How does a helical protein grip a surface made largely of β-strands? Exposed backbone groups need well-aimed hydrogen bonds, while the isoleucines, alanines and proline around them offer nonpolar surface to cover. That is the problem posed by our target, a cyclophilin-like domain-containing protein from Chitinophagaceae.

Here is the target sequence: MNLNPTKVSAVLCLLTIAACRKSDDNNTSAGKGGNTAVIAKMAHHNISKNIINGTVYIKYNSLDAPANDTYDDSIACQIINEVPIAAFPSLKKGDYYFFARGYDTSFAASVVGGTPYTISDNSTQVDTLAVAVDEKR

And here is our starting minibinder, the first reference: NEEYDLSIEEYVSRAERQAAVIRALMRHPGREGIRDLLEEMISSNRETALRYLERAEREGDEEGAREIREYIEYFDRALAELQ

Here is the predicted structure of the unmutated complex.
């Protein structure tokens, strides 16, 4: 009759491993549900008027383009006064990577670009963010 | 060149996303700092909705037309609230 010692030890080891992460206790992370609205505006060489078919992608909790090219959300741009604009309402404090793509009719070329952005607190704010794009090489 | 060459169904789906963004901005306590931009966003969406409504009516798409009219009614209420 061989009931106990080995299995008890394994269970304790698993419980110990699972208990570690104090950073999860904060529940503060990038994402929806915060107090910052970000108005992203596309520009190619500081000129917005020739960009069509724009889309802005957002990655939460990152200052870099994701290696697997997977983003958490995207907004198709709307052209307002000749500027392609995507608004991301209600973002939390945290780190973000914004990536834009579109087509510049004056260069007859697809354009892409990205920028990191940090929202430093949860105070109420509306931020304007320039997303510079350049021709795909 | 025409970013609006959508089917009625595709436009309605996009309008749903844009209306949700506008609702969130309208509730944002800091919206006064972008009131002029927000007014322009709503007005532009309304103008686009009117073009798609005309197309839906011409094509006999009664459900599409109904949905688009609801968005136009919302955009009108949002513009009035900004004043």
């Amino acid at each position: 009759m061989n009931l106990n010692p080995t299995k008890v030890s394994a269970v304790l080891c698993l419980l110990t491993i699972a208990a570690c992460r104090k950073s999860d206790d904060n529940n503060t992370s990038a994402g929806k549900g915060g107090n910052t609205a970000v108005i992203a505006k596309m520009a190619h060489h500081n000129i917005s008027k020739n960009i069509i078919n724009g889309t802005v992608y957002i990655k939460y909790n990152s200052l870099d383009a994701p290696a697997n090219d997977t983003y958490d959300d995207s907004i198709a741009c709307q052209i307002i006064n000749e500027v392609p604009i995507a608004a991301f309402p209600s973002l939390k404090k945290g780190d973000y990577y914004f990536f834009a793509r579109g087509y510049d009719t004056s260069f007859a070329a697809s354009v892409v670009g990205g920028t990191p952005y940090t929202i430093s607190d949860n105070s109420t704010q509306v931020d304007t963010l320039a997303v510079a794009v350049d021709e795909k090489r | 060149n025409e970013e609006y060459d959508l089917s009625i169904e595709e436009y309605v789906s996009r309008a749903e996303r844009q209306a949700a963004v506008i609702r969130a901005l309208m509730r944002h306590p800091g919206r006064e700092g972008i009131r002029d931009l927000l007014e322009e966003m709503i007005s532009s969406n309304r103008e686009t909705a009117l073009r798609y409504l005309e197309r839906a009516e011409r094509e006999g798409d009664e459900e599409g037309a109904r949905e688009i009219r609801e968005y136009i009614e919302y955009f009108d209420r949002a513009l009035a609230e900004l004043q």

Each trial mutates the reference, meaning the best binder so far. All structures and binding effects are computed, and only experiments could confirm them.

## Trial 1

We begin with E3M/L25F/L37F. The binder's Glu3 has no steady contact, while Leu25 and Leu37 rest on the target's Pro89 and Ile39, respectively. Predicted affinity decreases sharply. Yet Phe25 adds the target's Ala37 and Ala87, and Phe37 adds Ile80 and Ile85. The contacts don't explain the loss, though the rings may fit poorly.

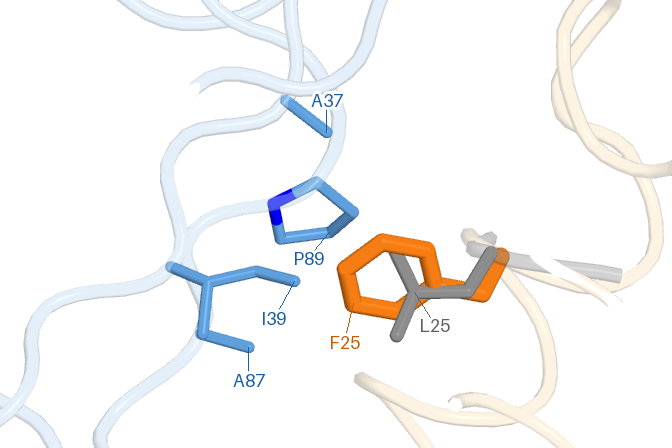
L25F near the target's Ala37, Ala87 and Pro89, with the old side chain gray, the new one orange and target residues blue. Each close-up shows one of several predicted models, with close polar atoms joined by dashes; the text follows the consensus of the predictions, so the two can differ.

## Trial 2

Next is R14Y/H28S. Arg14 grazes the target's Ala76, and His28, in a binder loop, hydrogen-bonds to the backbone of Asn35 and Gln125. The modelled interaction gets much weaker. Tyr14 finds no steady partner, Ser28 loses those bonds, and the binder's Leu37 leaves Ile39. Serine is probably too short to replace histidine.

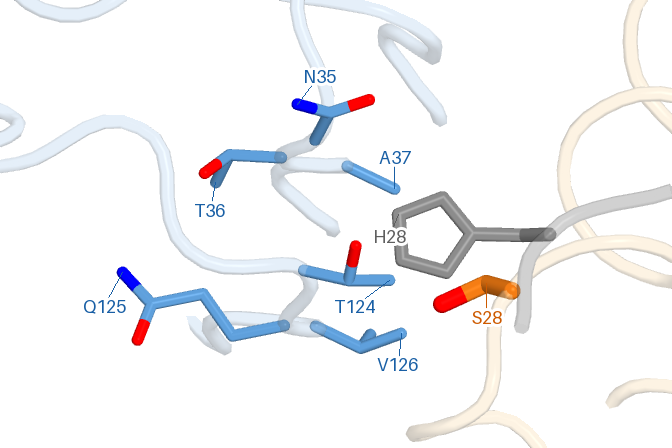
H28S beside the target's Asn35, Thr124 and Gln125.

## Trial 3

In V21W/N45G, the first helix's valine lies against the target's Pro89, and the second helix's asparagine hydrogen-bonds to Gln78. The variant comes out far behind in the prediction. Trp21 shifts to the target's Ile75, Gln78, Ala86 and Ala87, Gly45 gives up its bond, and the binder's Glu40 loses another to Asn81. The bulky indole may disturb the fit.

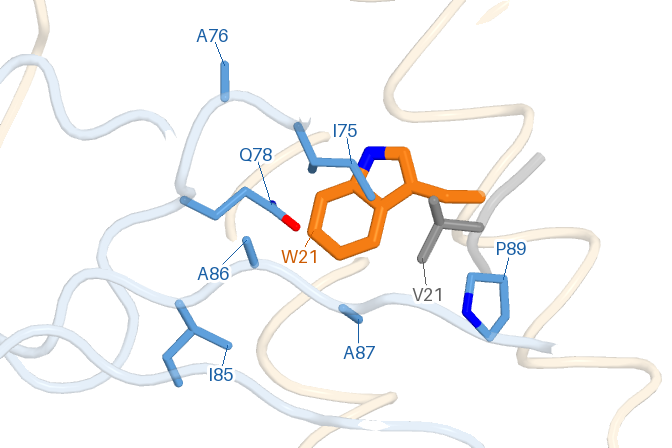
V21W among the target's Ile75, Gln78, Ala87 and Pro89.

## Trial 4

E3D/R17H changes the unengaged Glu3 along with Arg17, which forms a salt bridge with the target's Asp73 and hydrogen-bonds to the Ser74 backbone. This is a poorer predicted binder. His17 keeps the backbone bond and meets Ile75, but the salt bridge disappears. Shorter and mostly neutral, histidine likely makes a weak partner for aspartate.

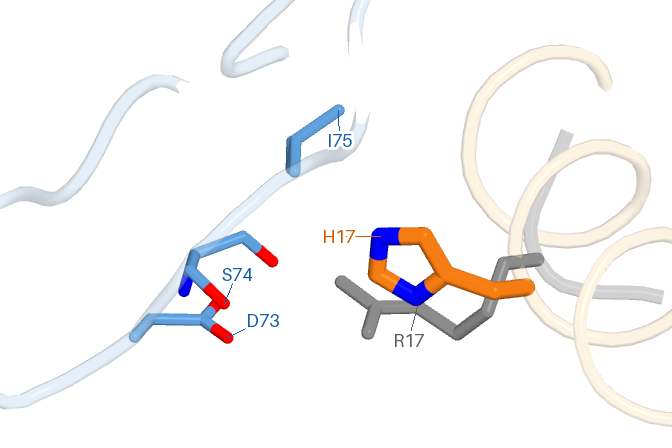
R17H with the target's Asp73, Ser74 and Ile75.

## Trial 5

Now consider N1A/V21I/L37Y. Asn1 brushes the target's Ile52, Val21 contacts Pro89, and Leu37 contacts Ile39. Together the mutations are predicted to impair binding. Ala1 has no steady partner, Ile21 adds the target's Ile75, and Tyr37 adds Ile80 and Ile85. Again an aromatic at 37 accompanies a loss, although its share is unknown.

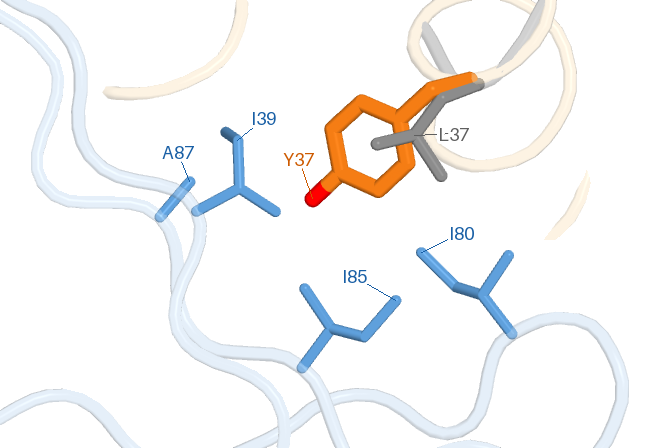
L37Y beside the target's Ile39, Ile80 and Ile85.

## Trial 6

L37M/S44T alters the second helix, where Leu37 meets the target's Ile39 and Ser44 skims Gln78, Ile79 and Ile80. Predicted affinity is essentially unchanged. Met37 reaches Ile39 and Ile85, Thr44 stays marginal, and the binder's Glu40 loses its bond to Asn81. Flexible, nonpolar methionine seems a reasonable substitute for leucine.

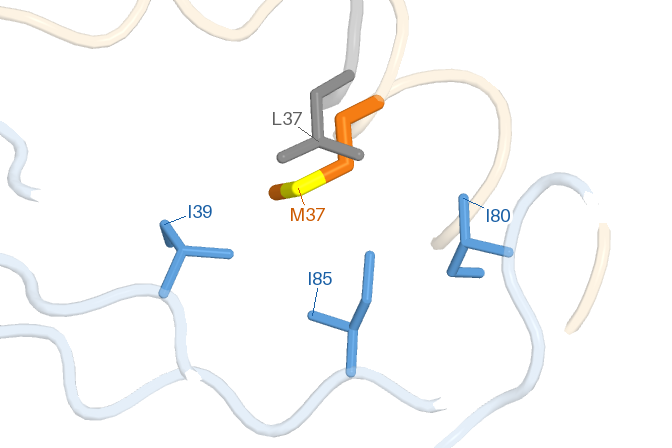
L37M near the target's Ile39, Ile80 and Ile85.

## Trial 7

With E3D/L25V we shorten the unengaged Glu3 and the leucine lying on the target's Pro89. The result is a far poorer predicted binder. No reliable binding arrangement emerges, so we cannot read new contacts. Valine has less reach and suits helices less well, and either could matter.

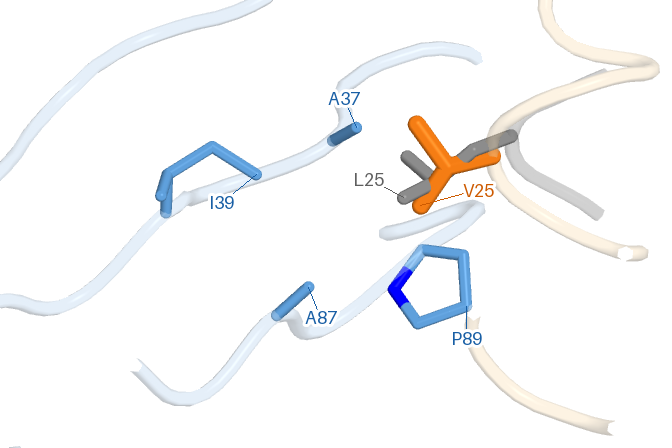
L25V with the target's Ala37, Ala87 and Pro89.

## Trial 8

L25A/P29S replaces that same leucine and the loop proline resting on the target's Thr124. Predicted affinity drops steeply, and the model cannot place the binder with confidence. Both mutations remove nonpolar surface, and losing proline may also loosen the loop.

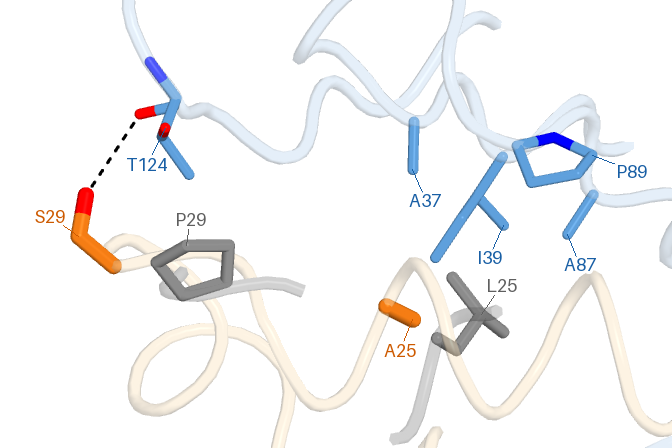
L25A/P29S with the target's Ala87, Pro89 and Thr124.

## Trial 9

In N1Q/H28A/G30D, Asn1 lightly touches the target's Ile52, His28 bonds to the Asn35 and Gln125 backbone, and Gly30 skirts Thr124 and Val126. The variant falls far behind in the prediction, and its placement is uncertain. Alanine cannot make histidine's side-chain hydrogen bonds, a plausible cause, though the other mutations may contribute.

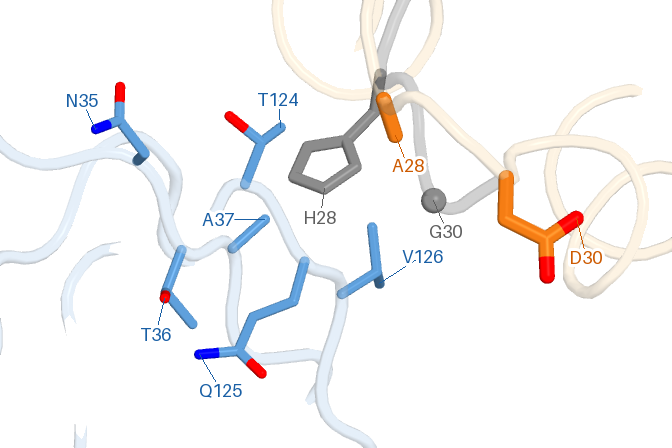
H28A/G30D near the target's Asn35, Gln125 and Val126.

## Trial 10

R14V/R17H/P29D takes up Arg14, just touching the target's Ala76, Arg17, paired with Asp73 and Ser74, and Pro29, against Thr124. The modelled interaction weakens greatly. Val14 has no steady contact, Asp29 still meets Thr124, and His17 touches only Ile75. Losing both polar links at 17 probably accounts for part of this.

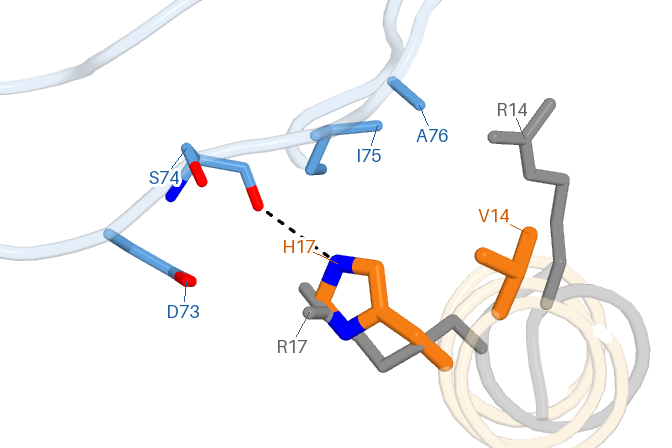
R17H/R14V beside the target's Asp73, Ser74, Ile75 and Ala76.

## Trial 11

R14Q/R17K revisits the arginine near the target's Ala76 and the one bridging to Asp73. The prediction puts it about level with the reference. Gln14 remains peripheral, while Lys17 preserves the salt bridge and the Ser74 bond. Set against the histidine variants, this suggests that 17 needs a long, positive side chain.

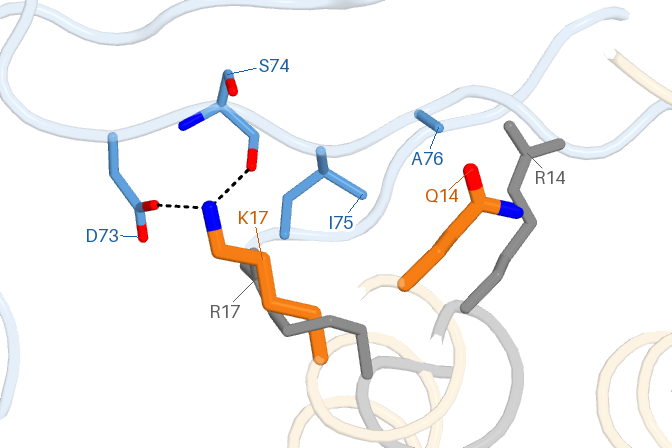
R17K/R14Q beside the target's Asp73, Ser74 and Ala76.

## Trial 12

In G33R/S44N, both on the second helix, Gly33 has no steady contact and Ser44 only skims the target's Gln78, Ile79 and Ile80. The pair is predicted to improve binding and becomes the reference. Arg33 grazes the target's Val126, while Asn44 hydrogen-bonds to Gln78 and lies against Ile80. Its longer reach may help, as may replacing a helical glycine.

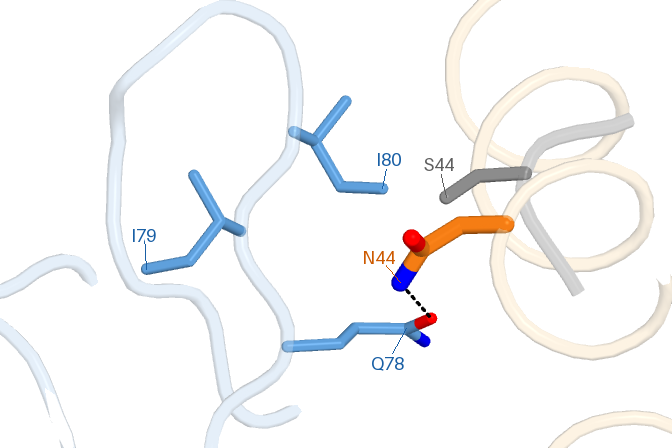
S44N with the target's Gln78, Ile79 and Ile80.

## Trial 13

Next comes E3D/L37V. In this reference, Glu3 brushes the target's Asn53, and Leu37 covers Ile39 and Ile80. Predicted affinity decreases. Asp3 has no steady partner, Val37 loses Ile39 and hardly reaches Ile80 or Ile85, and the binder's Asn44 lets go of Gln78 and Ile80. Valine may be too short for this patch.

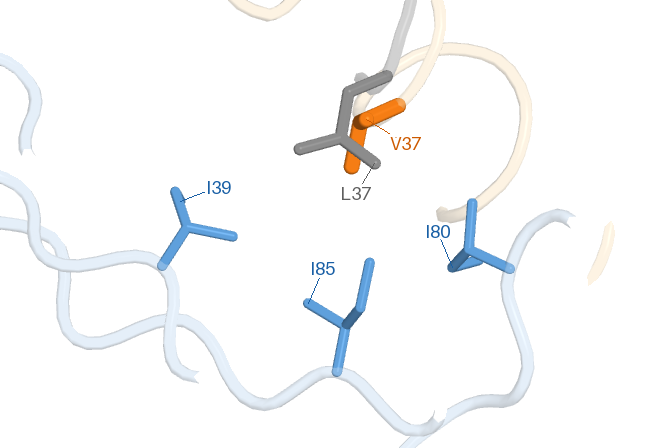
L37V facing the target's Ile39, Ile80 and Ile85.

## Trial 14

A24G/G30A removes a methyl group lying on the target's Pro89 and adds one in the loop near Thr124 and Val126. The modelled interaction gets stronger, so both mutations carry forward. Neither new residue makes much contact, but the binder's Val21 gains Ile75, Leu25 gains Ala87, and His28 regains its Gln125 backbone bond. Perhaps the first helix settles more snugly.

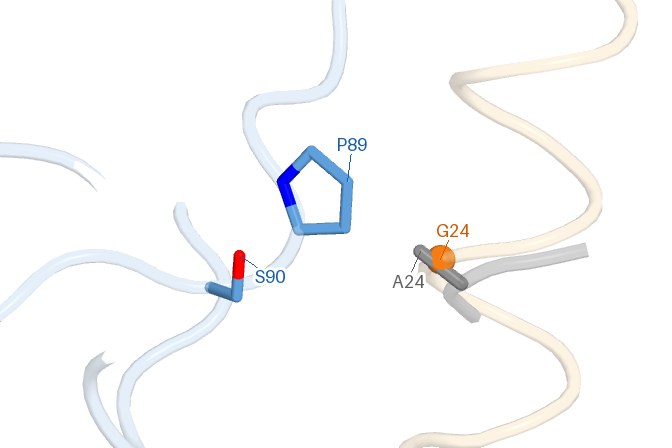
A24G next to the target's Pro89 and Ser90.

## Trial 15

Consider V21S/N44H/N45A. Val21 now sits on the target's Ile75 and Ala87, Asn44 bonds to the Ile79 backbone and touches Ile80, and Asn45 bonds to Gln78. These mutations are predicted to impair binding severely, leaving no trustworthy pose. A small, polar serine plausibly suits the nonpolar patch at 21 poorly, but its effect is not isolated.

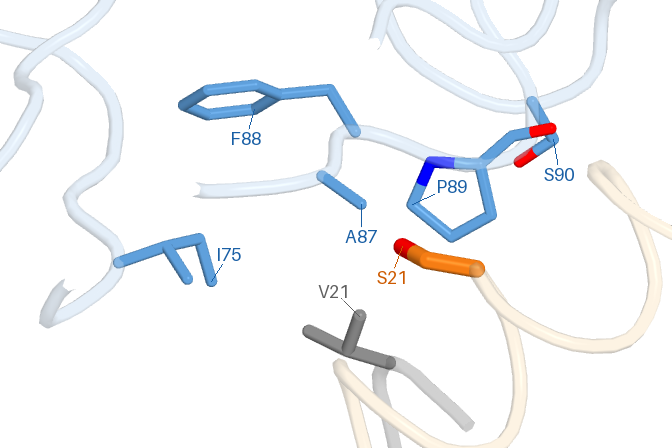
V21S, laid onto the earlier design's pose, near the target's Ile75, Ala87 and Pro89.

## Trial 16

Y4R/N44H/N45G changes the same asparagines, which bond to the target's Ile79 and Gln78, plus Tyr4, which lies on Asn53 and bonds to the Asn53 and Gly54 backbone. It comes out ahead in the prediction and becomes the reference. His44 hydrogen-bonds to Gln78 and rests against it and Ile80, perhaps compensating for Asn45. Arg4 bonds to Asn53 through its own backbone. The binder's Glu3 gains Ile52, Asn53 and Ile79, while Gln18 loses its bonds to Ala76 and Gln78. Since N45G and N44H each appeared in a losing variant, the accompanying mutations evidently matter.

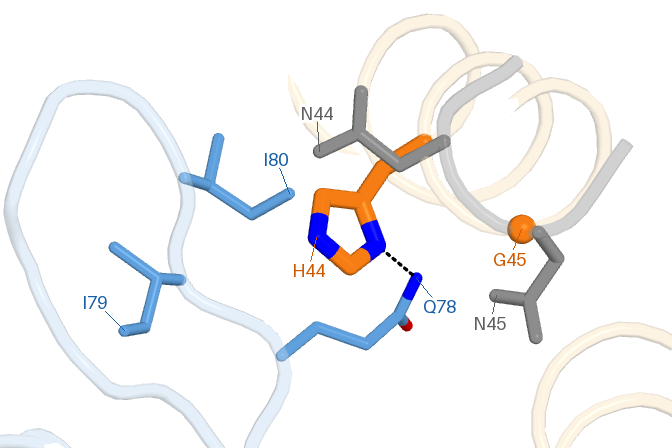
N44H/N45G beside the target's Gln78, Ile79 and Ile80.

## What the target asks for

That variant is our best overall, carrying Y4R/A24G/G30A/G33R/S44H/N45G. It is a far better predicted binder than the start, with a confidently modelled interface.

Its sequence is: NEERDLSIEEYVSRAERQAAVIRGLMRHPARERIRDLLEEMISHGRETALRYLERAEREGDEEGAREIREYIEYFDRALAELQ

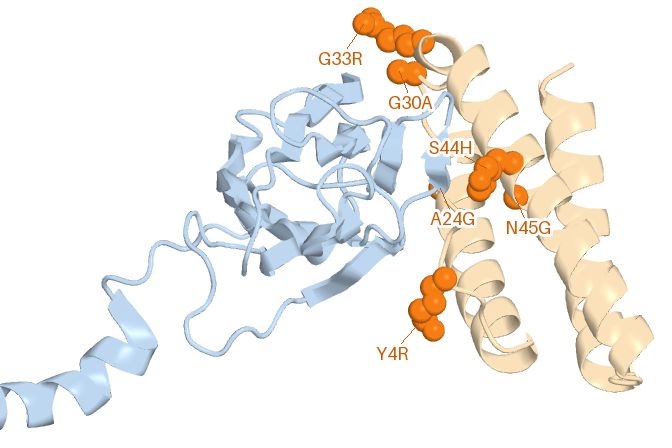
The final complex, with the target pale blue, the binder pale orange and side chains that differ from the start as orange spheres.

The predictions favor arginine or lysine at binder position 17, facing the target's Asp73 and Ser74, and histidine at 28, for the Asn35 and Gln125 backbone, with Pro29 resting on Thr124. They favor medium-sized aliphatic side chains on the nonpolar patches: Val21 on Ile75 and Ala87, Leu25 on Ala87 and Pro89, and leucine or methionine at 37 on Ile39.

Along the target's strand around Gln78 and Ile80, they favor histidine or asparagine at binder position 44, able both to pack and to hydrogen-bond, alongside Glu40 and Met41. The binder's N-terminal loop adds contacts near the target's Asn53.

Since mutations always came in groups, the warnings are tentative. The predictions discourage aromatic or smaller side chains at 21, 25 and 37, histidine at 17, and small replacements at 28. On this surface, touching more residues does not by itself make a better predicted binder.